Client: The target is a bacterial triosephosphate isomerase: MIDLSHFTSFFIANWKLNGSFQFIDNFTEFLKVPKTAKNCITLCPPNLYLNYLQLKKGDFKLGAQDCSYFDEGAYTGEISAKMLVESQVEFCIVGHSERRQYFSESNQIVRQKADKLIKNNIIPIICIGETLDQKNQKITNKVLKNQIYESVPEISNNLNTIIAYEPIWAIGTGLTPTLEEIKNSHNYIRNLDKKFLEFKILYGGSVNAKNSKQLMGIEGVDGALIGGSSLKVDVFNEIIS

The starting minibinder is: MTRDEMRAELARMNAEIDRMTAEIDARFGPGGSDDDGWTEEQEEQWREDMYALQRAKYPAFDLQVKLN

This is the structural model for those sequences.
């Protein structure tokens, strides 16, 4: 299992449903991973491209965008945590808002996936976040608390699990929380229990070259889960610099 | 275990999960709705109850998957 204590900042490129062999060739040719040992840079392609990206080997880490909670068997189309280990995957996104919304993944399903990943020495990046309706109803903190205790396995600790805060209303919408709102939500999550005080907690809203330095300067933000801005290598290079 | 036995065992597990959920909701409000002003002891009890609920849910989930 990768040692999270070696890093101070985490940058996760979530390519979502994008990529090609030519895209990977170009992206990896021009990717400029900082020479500092303090930044952990992870690329998360669609599962089909994990082995190809692994062959490109650079100073980046590999992540998956999802995994099965099954080990093996009659589950056509699923990719197990064990298969991800064979591809040298070190991180796996689980519970991304798009999966919660479009594929109806419950908190329990997310927890089952995270538990399986931890037991296979892969670090789950567990995504949580409130909807716009929940924010407007002023129940953000209650929603986040329940998501944490239902989605994060009891065996999770600051060395085996990363949390990503993704206010769903800010993903791809042009709406952005204020810096103070981000700080307050990250602090709320971190202070739910003593066990979370040293967790790495990433911000997963709209991250781009214009705002990344401000976001990384917020107390309690340990990095970013980056979507659309991760698809242009020159933009991504500026974010991770 | 036969499929009928698995269904009966799953029903027992789900009933226990429902009972545990009802006790948590009775003590703390649905989804922790009454969490404003909780003492440290109430927060700790709620956390312990939520983790106990997690533990009860794993074998029920496994059995449900076998039945699907």

Consultant: All the structures and binding outcomes we discuss are computed predictions, not measurements.

Client: What does Tyr58→Phe do? This binder tyrosine hydrogen-bonds to the target's Arg111 and rests against Arg111, Gln112 and Asp115.

Consultant: The variant is predicted to bind worse, so the starting sequence remains the working design. Phe58 still meets the target's Gln112 and Asp115 but loses Arg111, and binder Met50 slips off target Tyr149. The missing hydroxyl probably helps secure the ring beside the arginine.

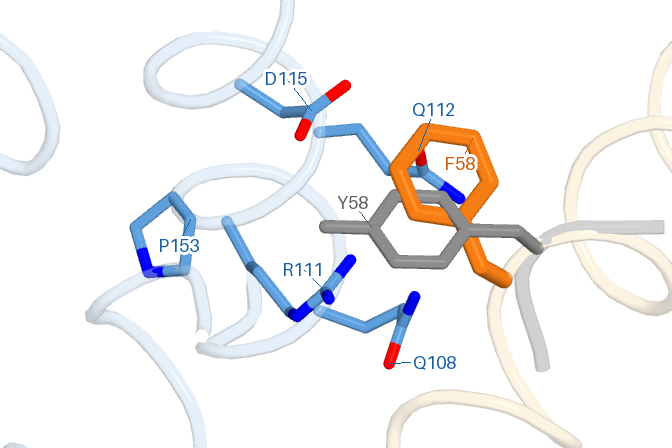
Tyr58→Phe near target Arg111, Gln112 and Asp115, with the old side chain gray, the new one orange and target residues blue. In every panel, a dashed line is a polar contact in that particular model; the discussion ignores those that don't recur across predictions.

Client: Next door in the binder's third helix, Lys57 leans on target Gln108. What about Lys57→Glu?

Consultant: That is superior by the score and enters the working design. Glu57 forms a salt bridge with target Arg111, and replacing a positive charge near that arginine likely helps. Elsewhere, binder Gln54, Phe61 and Asn68 gain contacts with target Pro153, Phe70 and Tyr75, respectively.

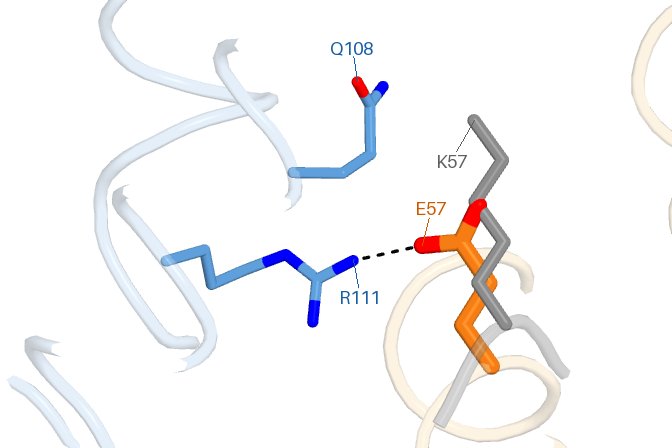
Lys57→Glu beside target Gln108 and Arg111.

Client: And Gly32→Ala, where the binder's loop just grazes target Lys142?

Consultant: It is predicted to bind far worse and is dropped. No reliable placement on the target emerges. So faint a contact cannot explain that; perhaps alanine disturbs the loop's shape in this particular sequence.

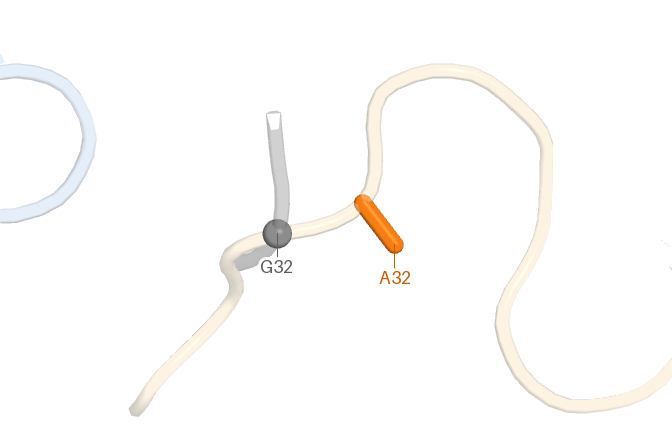
Gly32→Ala, with no target residue near enough to draw.

Client: Suppose we combine Ser33→Thr, Glu43→Gln, Arg47→Gln and Tyr51→Met. On the target, the serine brushes Lys142 and Lys145, and the glutamate pairs with Lys145. The arginine pairs with Asp193 and hydrogen-bonds to Tyr149 and the Leu192 backbone, while the tyrosine lies against Tyr149 and Glu154.

Consultant: By the score this is far inferior, and the working design stands. The binder has no dependable bound position. Removing salt bridges and an aromatic ring together is a plausible cause, but no single change can be blamed.

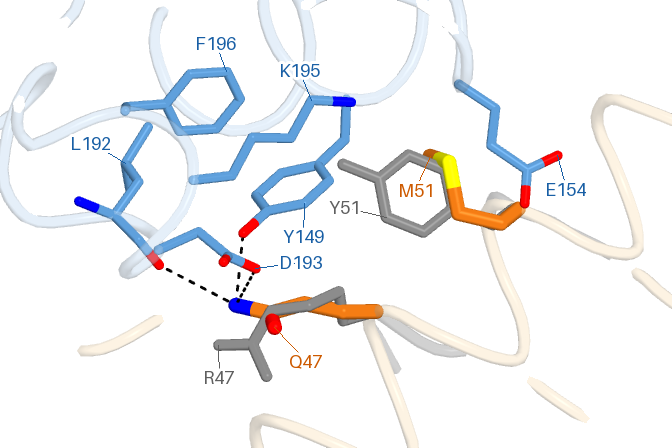
Arg47→Gln and Tyr51→Met near target Tyr149, Glu154, Leu192 and Asp193.

Client: Gly31, in the binder's loop, lightly touches target Lys142 and Asn146. How does Gly31→Asp fare?

Consultant: Predicted binding is about the same, so the working design keeps glycine. Asp31 settles against target Lys142, with a backbone hydrogen bond to Asn146, but those contacts bring no evident gain.

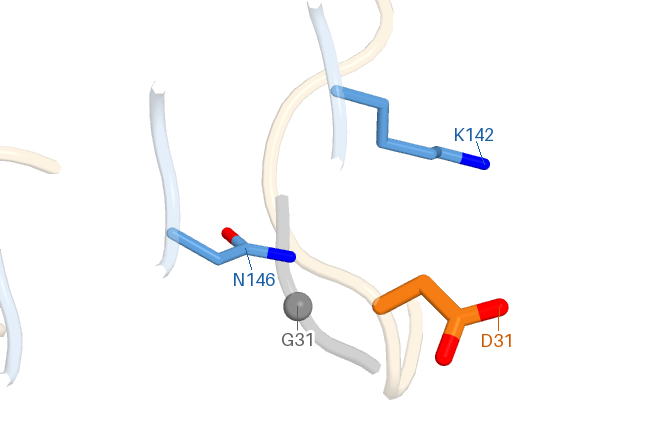
Gly31→Asp beside target Lys142 and Asn146.

Client: What about Met50→Lys? The methionine, in the third helix, sits against target Tyr149 and Glu150.

Consultant: This variant is predicted to bind better and becomes the working design. Lys50 keeps both contacts and adds a salt bridge to Glu150. Its hydrocarbon stem probably stands in for methionine while its charged tip complements the acid.

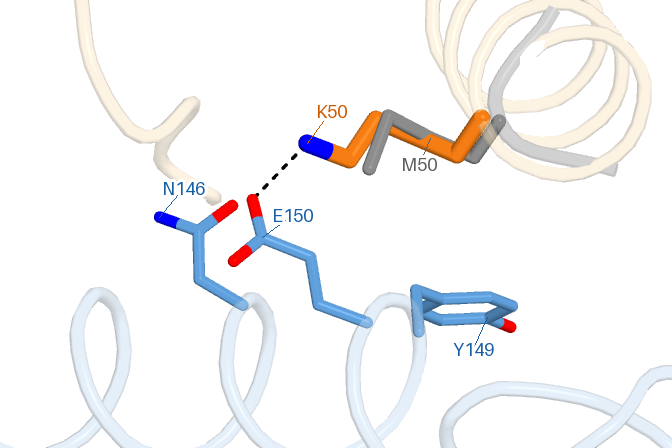
Met50→Lys with target Asn146, Tyr149 and Glu150.

Client: Asp36, in the binder's second helix, has no lasting target contact. Does Asp36→Glu matter?

Consultant: The two are level by the score, and the change is set aside. The longer acid finds no steady partner either.

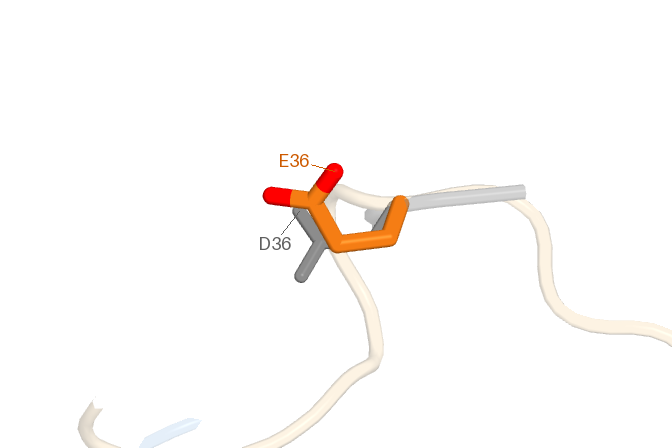
Asp36→Glu, with no target residue in drawing range.

Client: And Trp46→Val? That third-helix tryptophan lies against target Lys145 and Tyr149.

Consultant: Predicted binding is far worse, so tryptophan stays. Val46 makes no consistent contact. Binder Gly31 also loses its hydrogen bond to target Asn146, and binder Tyr51 leaves target Tyr149. Valine is presumably too short to cover the surface that the broad ring spans.

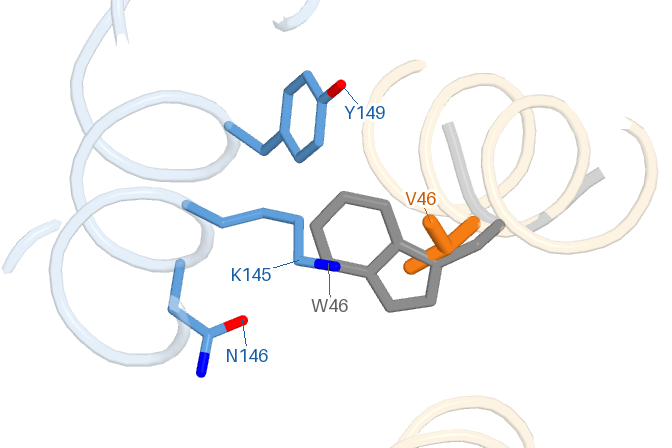
Trp46→Val near target Lys145, Asn146 and Tyr149.

Client: Take Ser33→Phe, Glu43→Asp, Glu57→Gly and Phe61→Tyr together. On the target, the serine skims Lys142 and Lys145, the glutamates pair with Lys145 and Arg111 respectively, and the phenylalanine nestles against Tyr69, Phe70 and Gln112.

Consultant: The set is predicted to bind about equally well and is not adopted. Asp43 keeps its salt bridge, while Tyr61 adds contact with target Lys116 and a hydrogen bond to target Tyr69's backbone. However, Gly57 gives up its bridge, Phe33 has no steady partner, and binder Gly31 loses its hydrogen bond. Gains and losses may cancel.

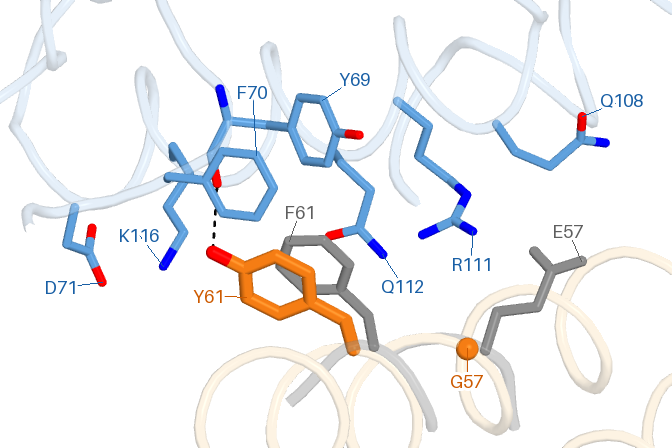
Phe61→Tyr and Glu57→Gly among target Tyr69, Phe70, Arg111, Gln112 and Lys116.

Client: How about Gly32→Trp, Trp46→Gln, Tyr51→Asp and Phe61→Gln? On the target, the glycine grazes Lys142 and Asn146, and the tryptophan covers Lys145 and Tyr149. The tyrosine meets Tyr149, Glu154 and Lys195, and the phenylalanine meets Tyr69, Phe70 and Gln112.

Consultant: That combination is far inferior by the score and is discarded. No convincing complex is predicted. Trading aromatic rings for polar groups likely strips away much of the packing, though the loop change could contribute too.

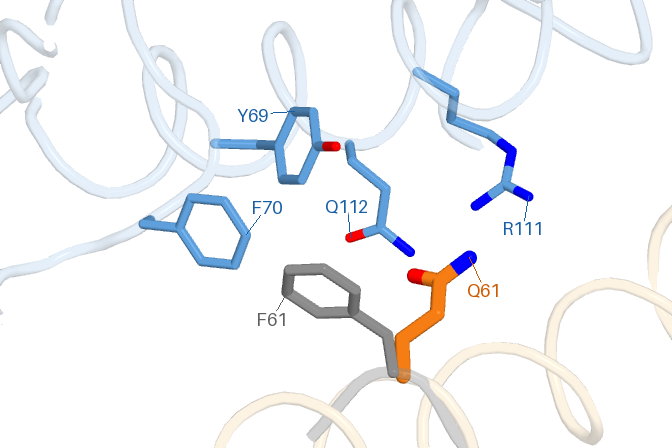
Phe61→Gln, overlaid on the earlier design's pose, near target Tyr69, Phe70 and Gln112.

Client: What does Gly31→Asp do in the present working design, where the glycine has a backbone hydrogen bond to target Asn146?

Consultant: Predicted binding hardly moves, and the working design holds. Asp31 makes the same bond, which apparently needs no particular side chain.

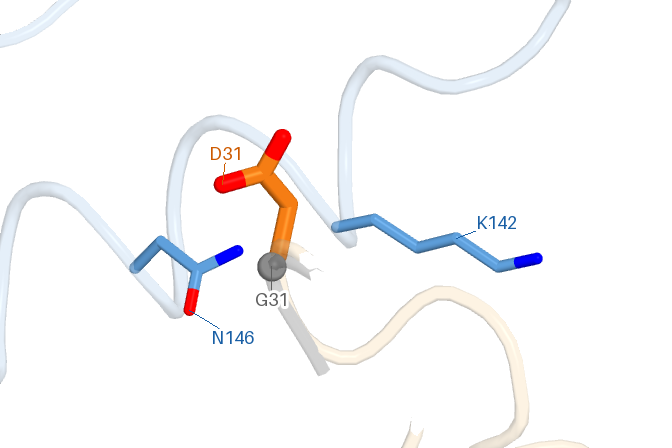
Gly31→Asp with target Lys142 and Asn146.

Client: And Glu57→Asp, shortening the binder acid that pairs with target Arg111?

Consultant: It is comparable by the score, so glutamate remains. Asp57 preserves the salt bridge and hydrogen-bonds to target Gln112, while binder Gly31 loses its bond to target Asn146. Either acid seems able to reach the arginine.

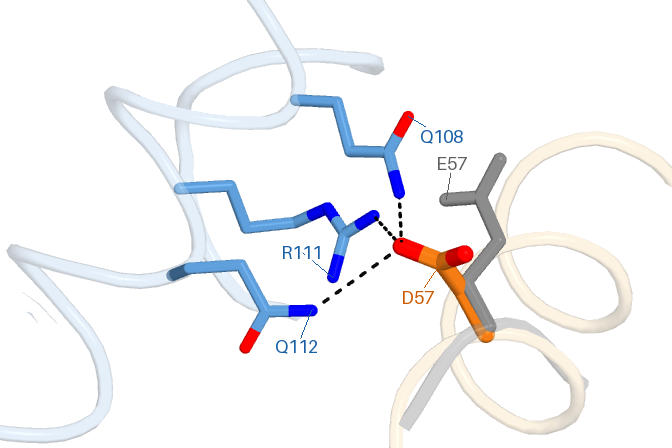
Glu57→Asp beside target Gln108, Arg111 and Gln112.

Client: Asp34→Lys reverses a charge in the second helix, where the aspartate only brushes target Lys145. What happens?

Consultant: It is predicted to bind much as before and is not kept. Lys34 has no stable contact, which may be why its charge matters little. Binder Gly32 gains a backbone hydrogen bond to target Lys145 as binder Gly31 loses its own.

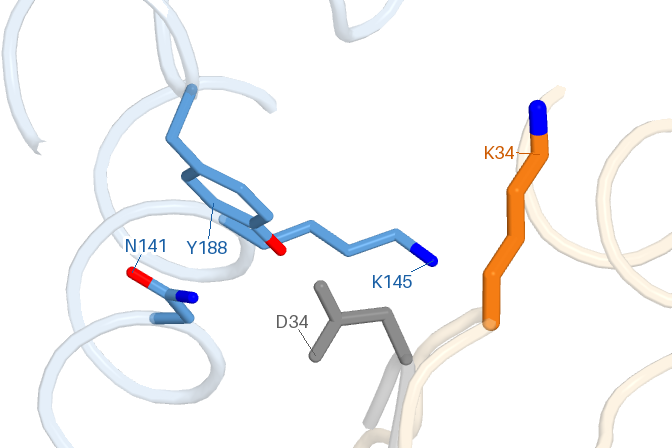
Asp34→Lys near target Asn141, Lys145 and Tyr188.

Client: Consider Gly31→Asp, Gly32→Ala, Asp36→Glu and Gly37→Asn. Gly31 has its backbone bond to target Asn146, Gly32 skims target Lys142 and Asn146, and the others lack regular contacts.

Consultant: Together they are superior by the score, and all join the working design. The contacts do not explain it: they scarcely change, and Asp31 even sits near the like charge of target Glu150. Singly, in earlier designs, Asp31 and Glu36 make little difference and Ala32 is far inferior, while Asn37 has no separate trial. The combination may favor a different local backbone shape, but no one change earns the credit.

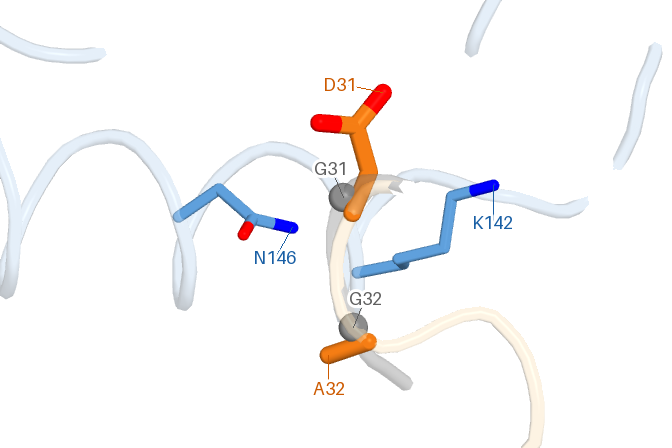
Gly31→Asp and Gly32→Ala beside target Lys142 and Asn146.

Client: What of Gln42→Asp, at a third-helix position with no persistent target contact?

Consultant: Predicted binding is essentially unchanged, so glutamine stays. Asp42 likewise leaves the target alone.

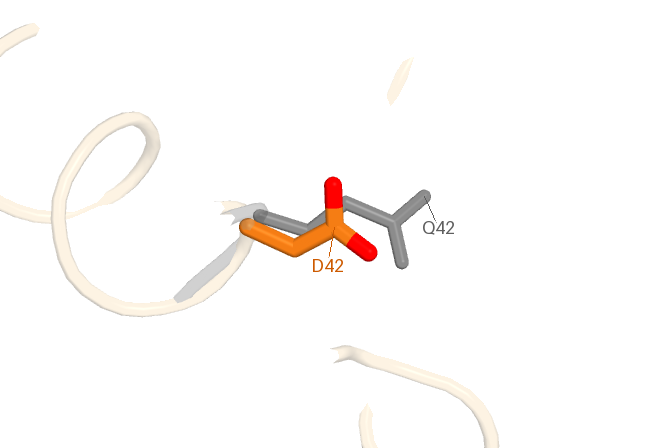
Gln42→Asp, with no target residue close enough to show.

Client: And Asp31→Tyr, Asp35→Ser, Lys50→Tyr and Arg55→Trp? Asp31 has the backbone bond to target Asn146, and the others form salt bridges with target Lys145, Glu150 and Glu154, respectively.

Consultant: This variant is predicted to bind far worse and is left behind. Its position on the target is uncertain. Lost charge pairs and added bulk could both be responsible, and this trial cannot separate them.

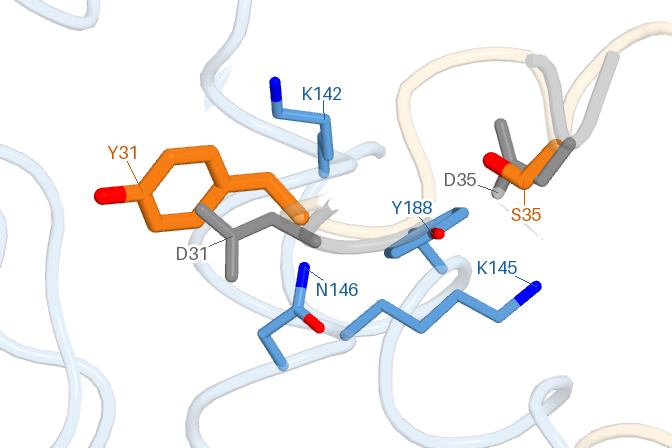
Asp31→Tyr and Asp35→Ser, overlaid on the earlier design's pose, near target Lys142, Lys145, Asn146 and Tyr188.

Client: Ala8, in the binder's first helix, makes no steady contact with the target. What does Ala8→Gly do?

Consultant: It roughly ties by the score, and alanine is retained. Gly8 also stays off the interface, although binder Ser33 picks up a backbone hydrogen bond to target Lys142.

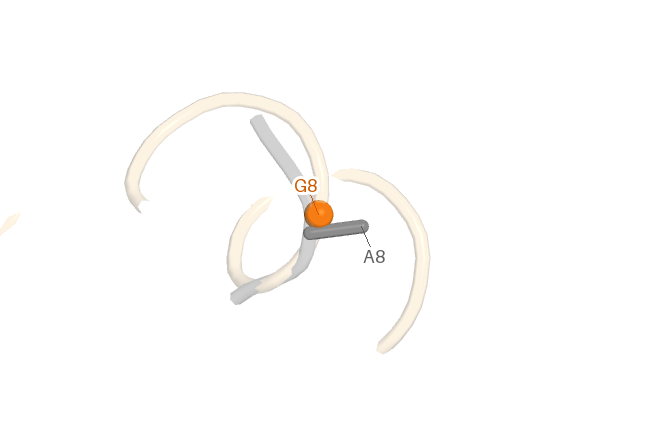
Ala8→Gly, with no target residue near enough to appear.

Client: Which design comes out best overall?

Consultant: The one carrying Gly31→Asp, Gly32→Ala, Asp36→Glu, Gly37→Asn, Met50→Lys and Lys57→Glu. It is predicted to bind far better than the start, with a confidently modelled interface. Its sequence is: MTRDEMRAELARMNAEIDRMTAEIDARFGPDASDDENWTEEQEEQWREDKYALQRAEYPAFDLQVKLN

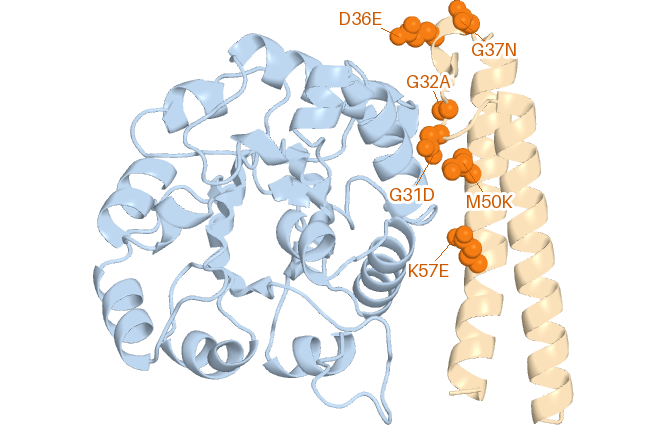
The final complex, with the target pale blue, the binder pale orange and side chains that differ from the start as orange spheres.

Client: So what does this target want from a binder?

Consultant: The predictions favor aromatic packing flanked by matching charges, mostly along the binder's third helix. Single changes support a large ring at 46 against target Lys145 and Tyr149, lysine at 50 for target Glu150, and tyrosine at 58 for target Arg111. At 57, an acid suits that arginine better than lysine does, though glycine is tolerated in one combination.

Other preferences rest on contacts and grouped changes, so they are less certain. These are acids at 35 and 43 for target Lys145, arginines at 47 and 55 for target Asp193 and Glu154, and rings at 51, beside target Tyr149, and at 61, beside target Tyr69 and Phe70. Binder Gln54, never varied, hydrogen-bonds to the target backbone at Tyr149, Val152 and Glu154.

The predictions argue against shrinking Trp46, removing Tyr58's hydroxyl, or replacing several rings or salt bridges at once. Single changes away from the interface offer little. Judge binder positions 31 to 37 as a unit, since alanine at 32 is strongly disfavored alone yet belongs to the best design.